Engineer: The target is an Actinomycetota protein annotated as containing a D-isomer specific 2-hydroxyacid dehydrogenase catalytic domain.

Its sequence is: MSVVAYAPDLIDRSKLSAAAPELRFVNRPGDLAAAAVGAELVVVDLARPGVLEVLAEVTAVARVIGFGSHVDRATLEQADAAGCEAMPRSQFFRSLGELLSP

The starting binder is a nanobody of 124 residues: EVQLVESGGGLVQPGGSLRLSCAASRFSGGIKYLYWVRQAPGKGLEWVSEITVLFGFTKYPDSVKGRFTISRDNAKNTLYLQMNSLRPEDTAVYYCAASKRRPRSPSDLYFDYRGQGTLVTVSS

The predicted pose of the binder on its target:
């Protein structure tokens, strides 16, 4: 499965790389839409500045899963409205093997 | 296993209202999205509403926005569609559906579960 991720946290990146060894990281939210072309899945950290602003463009070309704080309903709702599959961090990382599985 | 059974369809005049119900056996097994979709005679499936399981966020296409309202009652495991200001073009078989992931394209709808459908006819 071709996966592109924007997740700057080093522990998060380690977990993602372990679950999907061929996953590609981008370093800026602004690079997501271009990197998403041809990707089967894009994964984003919704807590990071700039991510919400690019989601509509990225969801137009790829499936997007975003993880964020379960108490930040406004961020999760805004991501969902943009077409992102928004979920709490704990749900995302608990389901990681299933979500990144082909 | 999720079983979905729709009810509440019927014949209604233009401008009228109907409320559809969908009884679910349970919402488990990773279901994250619930839908009402419809199929007009000779046409493909068209989604008409979505509600997310965890937070209850709703979405509607422009064709029904402001006229249709999706809701659910967790205590009864029941999904509803309130349809107001009905038009002849709303005539279709209406299905409730459930999915672990959001369908990526309106033209290529995929659902893990779908009910048998209930017919809504809007005619003078």

Where is the site?

Analyst: It spans the target's helical residues Arg73, Leu76, Glu77, Asp80 and Ala81, a strand from Cys84 to Pro88, and a loop carrying Ala62 and Arg63. Numbering runs sequentially along each chain, with no antibody scheme. All structures and binding effects here are computed predictions, and experiments might show something different.

Engineer: What does Arg102→His do in the binder's CDR3 loop?

Analyst: The modelled interaction gets much weaker, so the start remains the reference, meaning the best design so far. Arginine forms a salt bridge with target Asp80, hydrogen-bonds to the backbone of Gly83 and Cys84, and rests against Glu85. Histidine yields no reliable binding arrangement, perhaps because it is shorter and mostly uncharged.

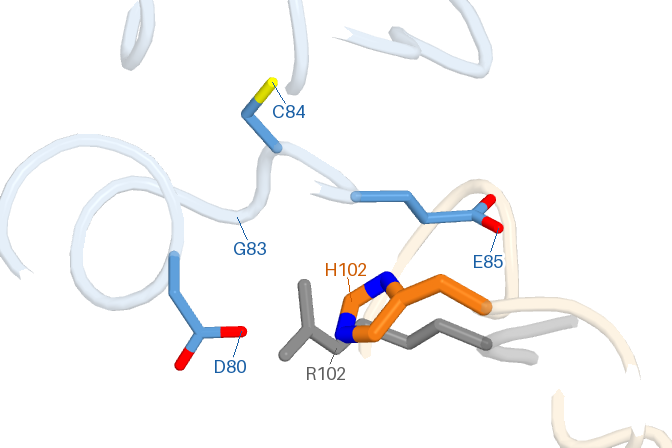
Arg102→His is overlaid on the earlier pose, with the old side chain gray, the new one orange, and target Asp80, Gly83, Cys84 and Glu85 blue. Dashes in these pictures mark polar contacts in a single prediction; the text goes by what most predictions agree on, which may be fewer bonds.

Engineer: What about Thr52→Asn in CDR2?

Analyst: It ranks better and becomes the reference. Threonine only grazes target Asp80, whereas asparagine hydrogen-bonds to it, probably because its amide reaches farther. Binder Arg102 also gains contact with target Asp80 and Gly83, including a hydrogen bond to the Asp80 backbone.

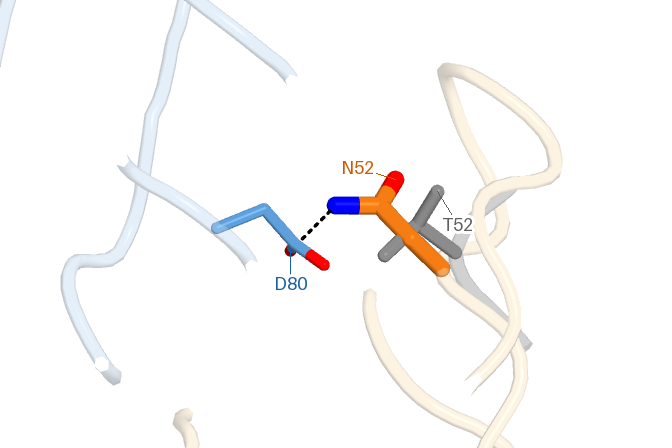
Thr52→Asn is shown with target Asp80.

Engineer: How does Arg102→Lys fare?

Analyst: It is predicted to improve binding and is carried forward. Lysine preserves the salt bridge to target Asp80 and the bond to its backbone. It now lies against target Cys84 instead of hydrogen-bonding there, and adds a backbone hydrogen bond with Glu85. A slimmer positive group may fit this acidic spot more easily.

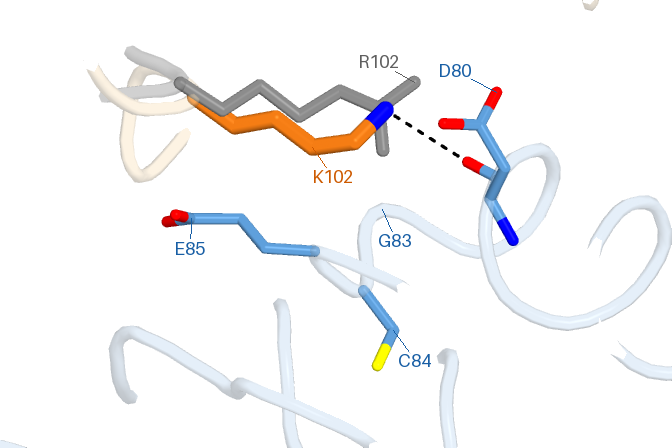
Arg102→Lys is shown with target Asp80, Gly83, Cys84 and Glu85.

Engineer: And Lys102→Tyr?

Analyst: That design ranks far worse, so lysine stays. No dependable complex emerges. A neutral ring cannot replace the salt bridge to target Asp80, which likely contributes.

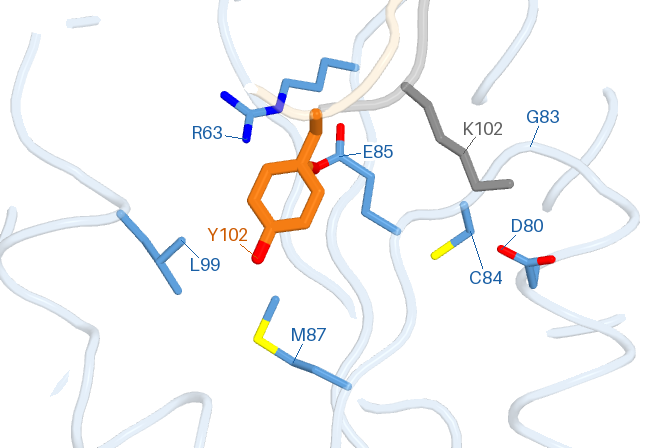
Lys102→Tyr appears among target residues including Asp80, Cys84 and Glu85.

Engineer: What happens next door, with Arg101→Gly?

Analyst: Predicted binding is severely impaired, and the change is dropped. Binder Arg101 lies against target Arg63 despite their shared positive charge, while glycine merely brushes target Glu85. The lost side-chain contact seems to matter more than any relief from repulsion.

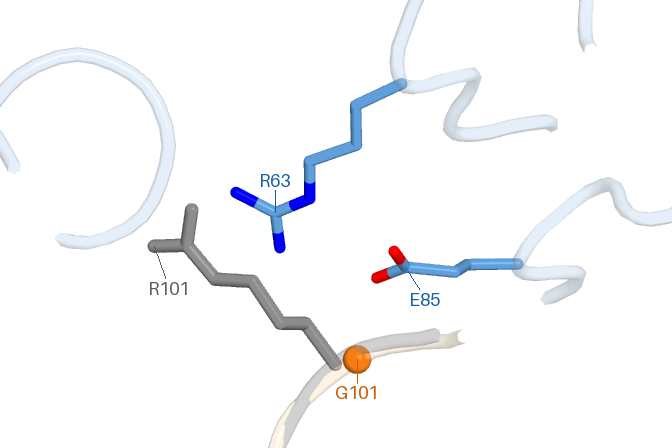
Arg101→Gly is shown with target Arg63 and Glu85.

Engineer: What does Tyr33→Asn do in CDR1?

Analyst: It makes the modelled interaction far weaker, so Tyr33 remains. The tyrosine rests on target Glu85, and with asparagine the binder's placement is uncertain. A small amide probably cannot cover the same surface.

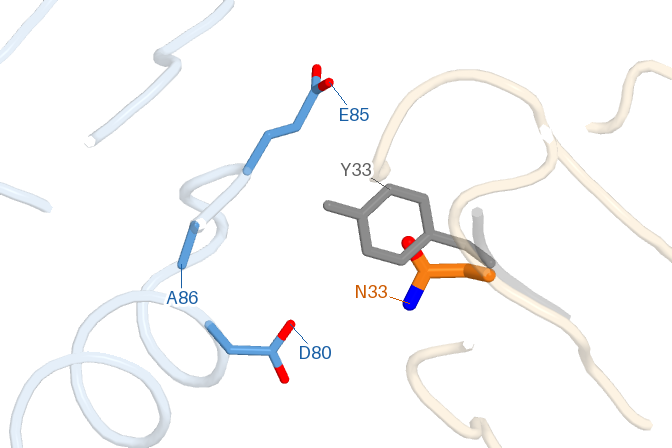
Tyr33→Asn is shown with target Asp80, Glu85 and Ala86.

Engineer: How about Phe55→Leu/Arg101→Glu/Ser107→Thr, across CDR2 and CDR3?

Analyst: The ranking is essentially unchanged, and the reference stands. Leucine keeps the backbone hydrogen bond to target Arg73 and the nonpolar contacts with Leu76 and Pro88, trading Met87 for Ala86. Glutamate forms a salt bridge with target Arg63 but sits near the negative Glu85. Binder position 107 has no lasting contact either way. Gains and losses may cancel, or each change may matter little.

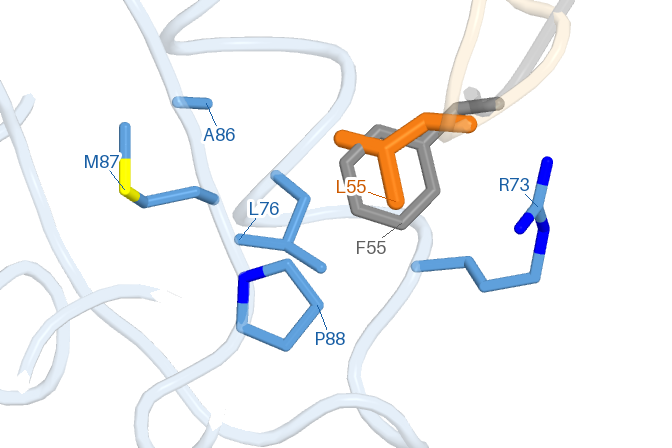
Phe55→Leu is shown with target Arg73, Leu76, Ala86, Met87 and Pro88.

Engineer: What comes of Tyr33→Trp?

Analyst: It ranks much worse and is set aside. Where tyrosine meets target Glu85, tryptophan gives no trustworthy arrangement. An aromatic ring alone appears insufficient, and tyrosine's size or hydroxyl may matter.

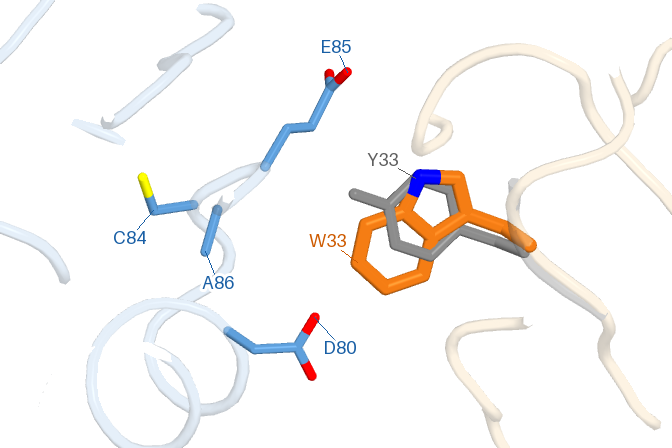
Tyr33→Trp is overlaid on the earlier pose beside target Asp80, Cys84, Glu85 and Ala86.

Engineer: And Arg101→Asp?

Analyst: The modelled interaction weakens sharply, so Arg101 stays. An acid could in principle pair with target Arg63, yet the binder finds no convincing placement. Aspartate may be too short for the bridge that glutamate makes, although that design carries other changes too.

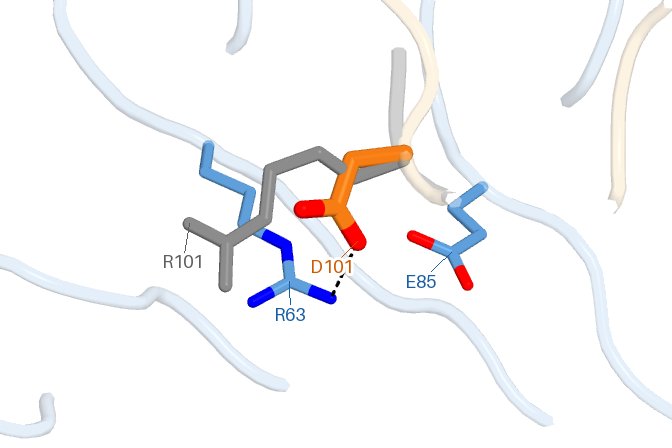
Arg101→Asp is shown with target Arg63 and Glu85.

Engineer: What is the result of Asn52→Asp/Phe55→Ile/Arg101→Lys?

Analyst: Together they are predicted to impair binding greatly, and none is kept. The complex is too uncertain to read new contacts from. Aspartate would put a negative charge where asparagine bonds to target Asp80, a plausible cost, but its effect cannot be separated from the others.

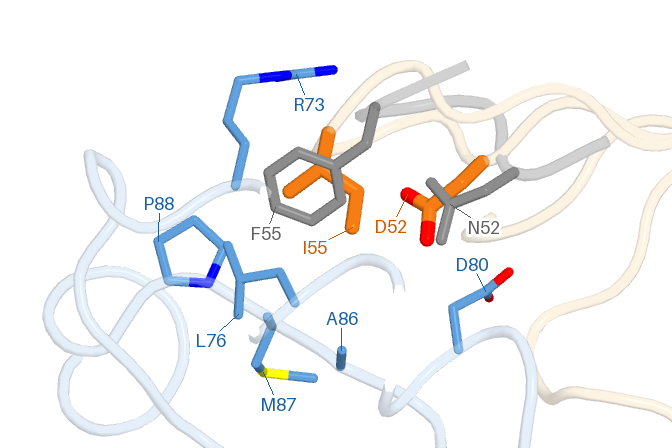
Phe55→Ile and Asn52→Asp appear with target residues including Arg73, Leu76, Asp80 and Pro88.

Engineer: How does Lys32→Val/Tyr33→Arg/Lys59→Arg do, across CDR1 and CDR2?

Analyst: It ranks far below the reference, which holds. In the reference, Lys32 skims target Met87 and Gln91, Tyr33 meets target Glu85, and Lys59 bonds to the backbone of target Ala81. The variant has no reliable placement. Losing Tyr33 could be enough, given its other replacements, but this design does not isolate it.

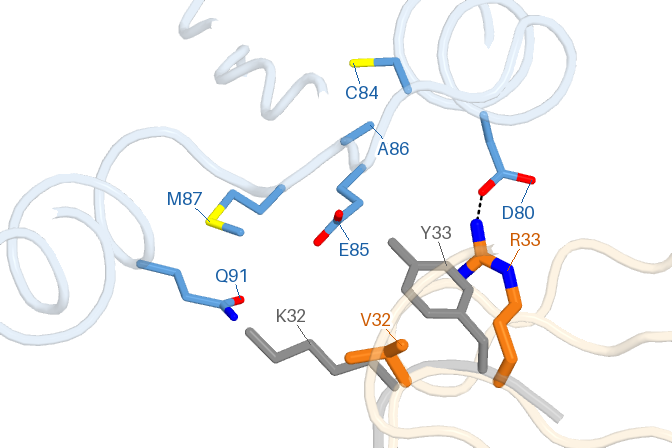
Tyr33→Arg and Lys32→Val appear with target residues including Asp80, Glu85, Met87 and Gln91.

Engineer: What about Phe57→Tyr in CDR2?

Analyst: The modelled interaction becomes much weaker, so Phe57 is retained. Phenylalanine lies along target Arg73, Leu76, Glu77 and Asp80. Tyrosine keeps most of this, exchanging the packing against Arg73 for a hydrogen bond to its backbone, while binder Tyr33 gains a bond to target Asp80. These contacts do not explain the drop.

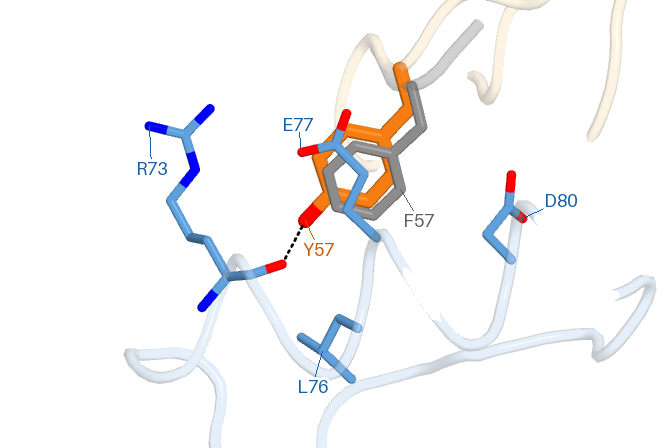
Phe57→Tyr is shown with target Arg73, Leu76, Glu77 and Asp80.

Engineer: Where does Arg101→Phe rank?

Analyst: Far worse, leaving the reference as it is. Arginine's contact with target Arg63 gives way to an unresolved complex. A rigid, nonpolar ring seems a poor substitute for a flexible chain on this charged surface.

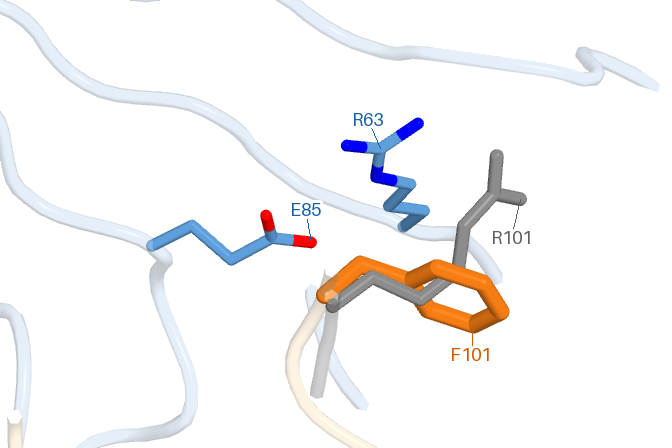
Arg101→Phe is shown with target Arg63 and Glu85.

Engineer: What does Lys102→Glu do?

Analyst: It is predicted to impair binding severely and is discarded. No credible arrangement results. The reversed charge would turn the attraction to target Asp80 into repulsion, with Glu85 also close by.

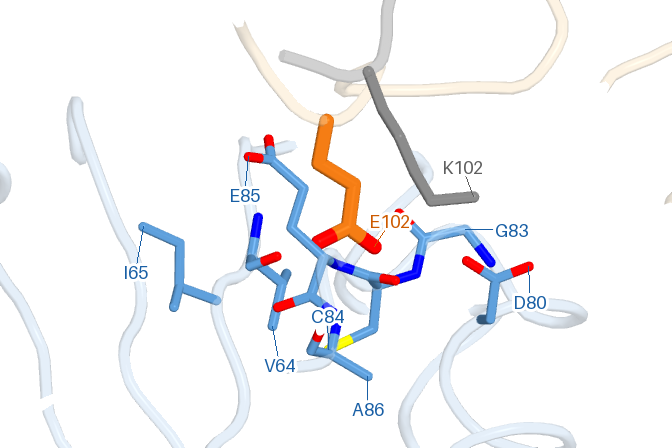
Lys102→Glu is overlaid on the earlier pose among target residues including Asp80, Gly83, Cys84 and Glu85.

Engineer: And Lys102→Trp?

Analyst: This ranks much worse too, so Lys102 remains. The binder cannot be placed with confidence, and bulky tryptophan has no charge to offer target Asp80. Every variant here is consistent with a need for a long, positive side chain.

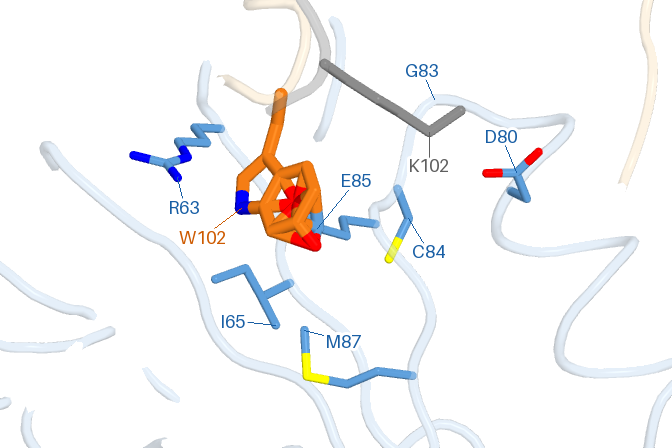
Lys102→Trp appears among target residues including Arg63, Asp80 and Glu85.

Engineer: How about Asn52→Lys/Leu54→Tyr/Arg101→Tyr?

Analyst: The modelled interaction is far weaker, and none of these carries forward. The original residues engage target Asp80, Pro88 and Arg63, respectively, whereas the variant has no dependable fit. With separate parts of the interface altered together, the cause stays open.

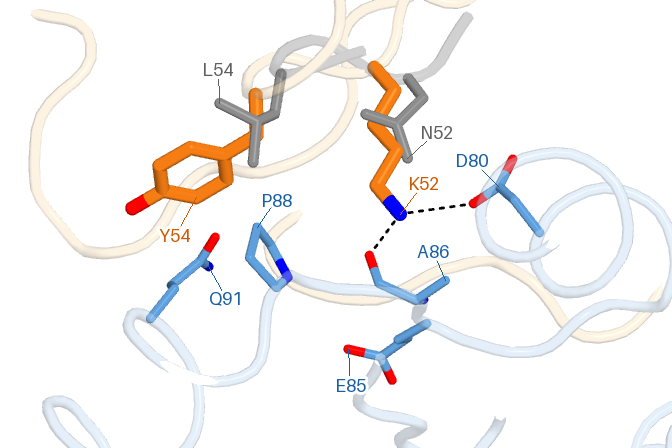
Asn52→Lys and Leu54→Tyr appear with target residues including Asp80, Pro88 and Gln91.

Engineer: What happens with Lys32→Arg?

Analyst: Predicted binding improves, making this the reference. Lysine only skims target Met87 and Gln91, while arginine settles against Met87, though near the positive Arg63. Elsewhere, binder Phe55 loses contact with target Met87, and binder Lys59 and Lys102 lose their bonds to the target backbone at Ala81 and Asp80. Arginine's broad, flat tip may pack better, but the contacts alone do not clearly explain the gain.

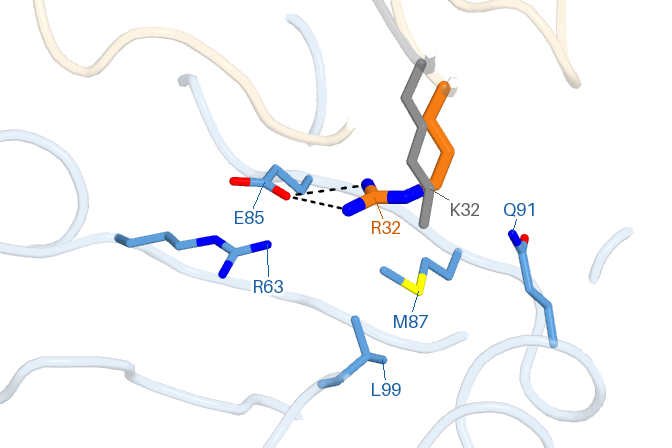
Lys32→Arg appears with target residues including Arg63, Met87 and Gln91.

Engineer: How does Arg101→Ile fare?

Analyst: It ranks far worse, so arginine stays. Isoleucine still touches target Arg63 and removes the like-charge pairing, but binder Lys102 loses contact with target Cys84. A short, branched side chain may disturb how this stretch of CDR3 sits.

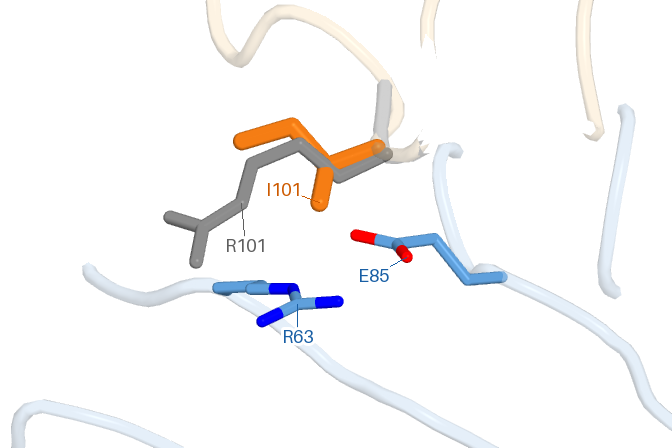
Arg101→Ile is shown with target Arg63 and Glu85.

Engineer: What about Gly30→Ser/Phe55→Leu/Lys59→Tyr, across CDR1 and CDR2?

Analyst: The modelled interaction gets stronger, and all three are kept. Where Lys59 has only glancing contacts, tyrosine lies against target Asp80 and Ala81, hydrogen-bonding to Asp80 and the Ala81 backbone. Leu55 retains the contacts with target Arg73, Leu76 and Pro88 and adds Ala86. Ser30 grazes target Glu98, where glycine has no steady partner. Binder Tyr33 also gains a hydrogen bond to target Asp80, Asn52 packs against that same residue, and Leu54 reaches target Gln91. Tyr59 gains the richest contacts, but the credit belongs to the combination.

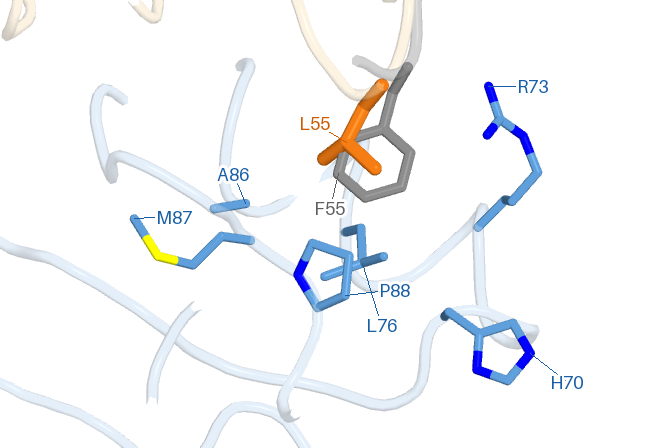
Phe55→Leu appears with target residues including Arg73, Leu76, Ala86 and Pro88.

Engineer: Which design is best overall?

Analyst: That one, carrying Gly30→Ser/Lys32→Arg/Thr52→Asn/Phe55→Leu/Lys59→Tyr/Arg102→Lys. It ranks far better than the start, and its interface is predicted with confidence.

Its sequence is: EVQLVESGGGLVQPGGSLRLSCAASRFSGSIRYLYWVRQAPGKGLEWVSEINVLLGFTYYPDSVKGRFTISRDNAKNTLYLQMNSLRPEDTAVYYCAASKRKPRSPSDLYFDYRGQGTLVTVSS

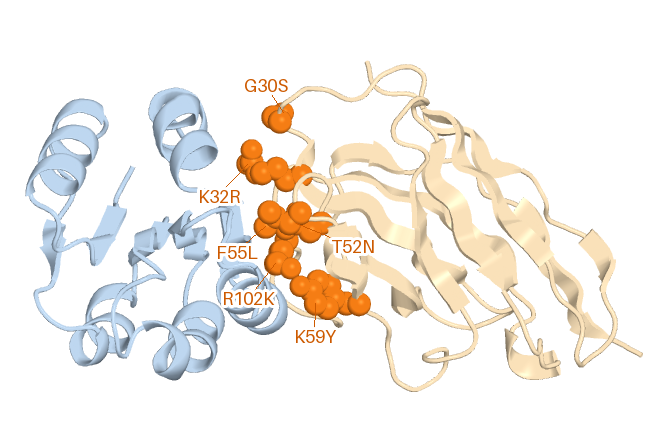
The whole final complex shows the target in pale blue and the binder in pale orange, with side chains that differ from the start as orange spheres.

Engineer: So what does this target want from a binder?

Analyst: The predictions favor surrounding target Asp80 with hydrogen-bond donors, here binder Tyr33, Asn52 and Tyr59, plus a long positive side chain at 102, with lysine ahead of arginine. They favor nonpolar residues at binder 54, 55 and 57 over the patch around target Leu76 and Pro88, with leucine or phenylalanine workable at 55. Arginine suits binder 32, where it ends up in a salt bridge with target Glu98. Binder 101 appears to need a long, flexible, polar chain against target Arg63: arginine serves, and glutamate is tolerated in one combination.

They disfavor rings or an acid at binder 102, asparagine or tryptophan at 33, an added hydroxyl at 57, and glycine, aspartate, isoleucine or phenylalanine at 101. On this surface, neither an extra hydrogen bond nor the removal of a like-charge pair guarantees better predicted binding.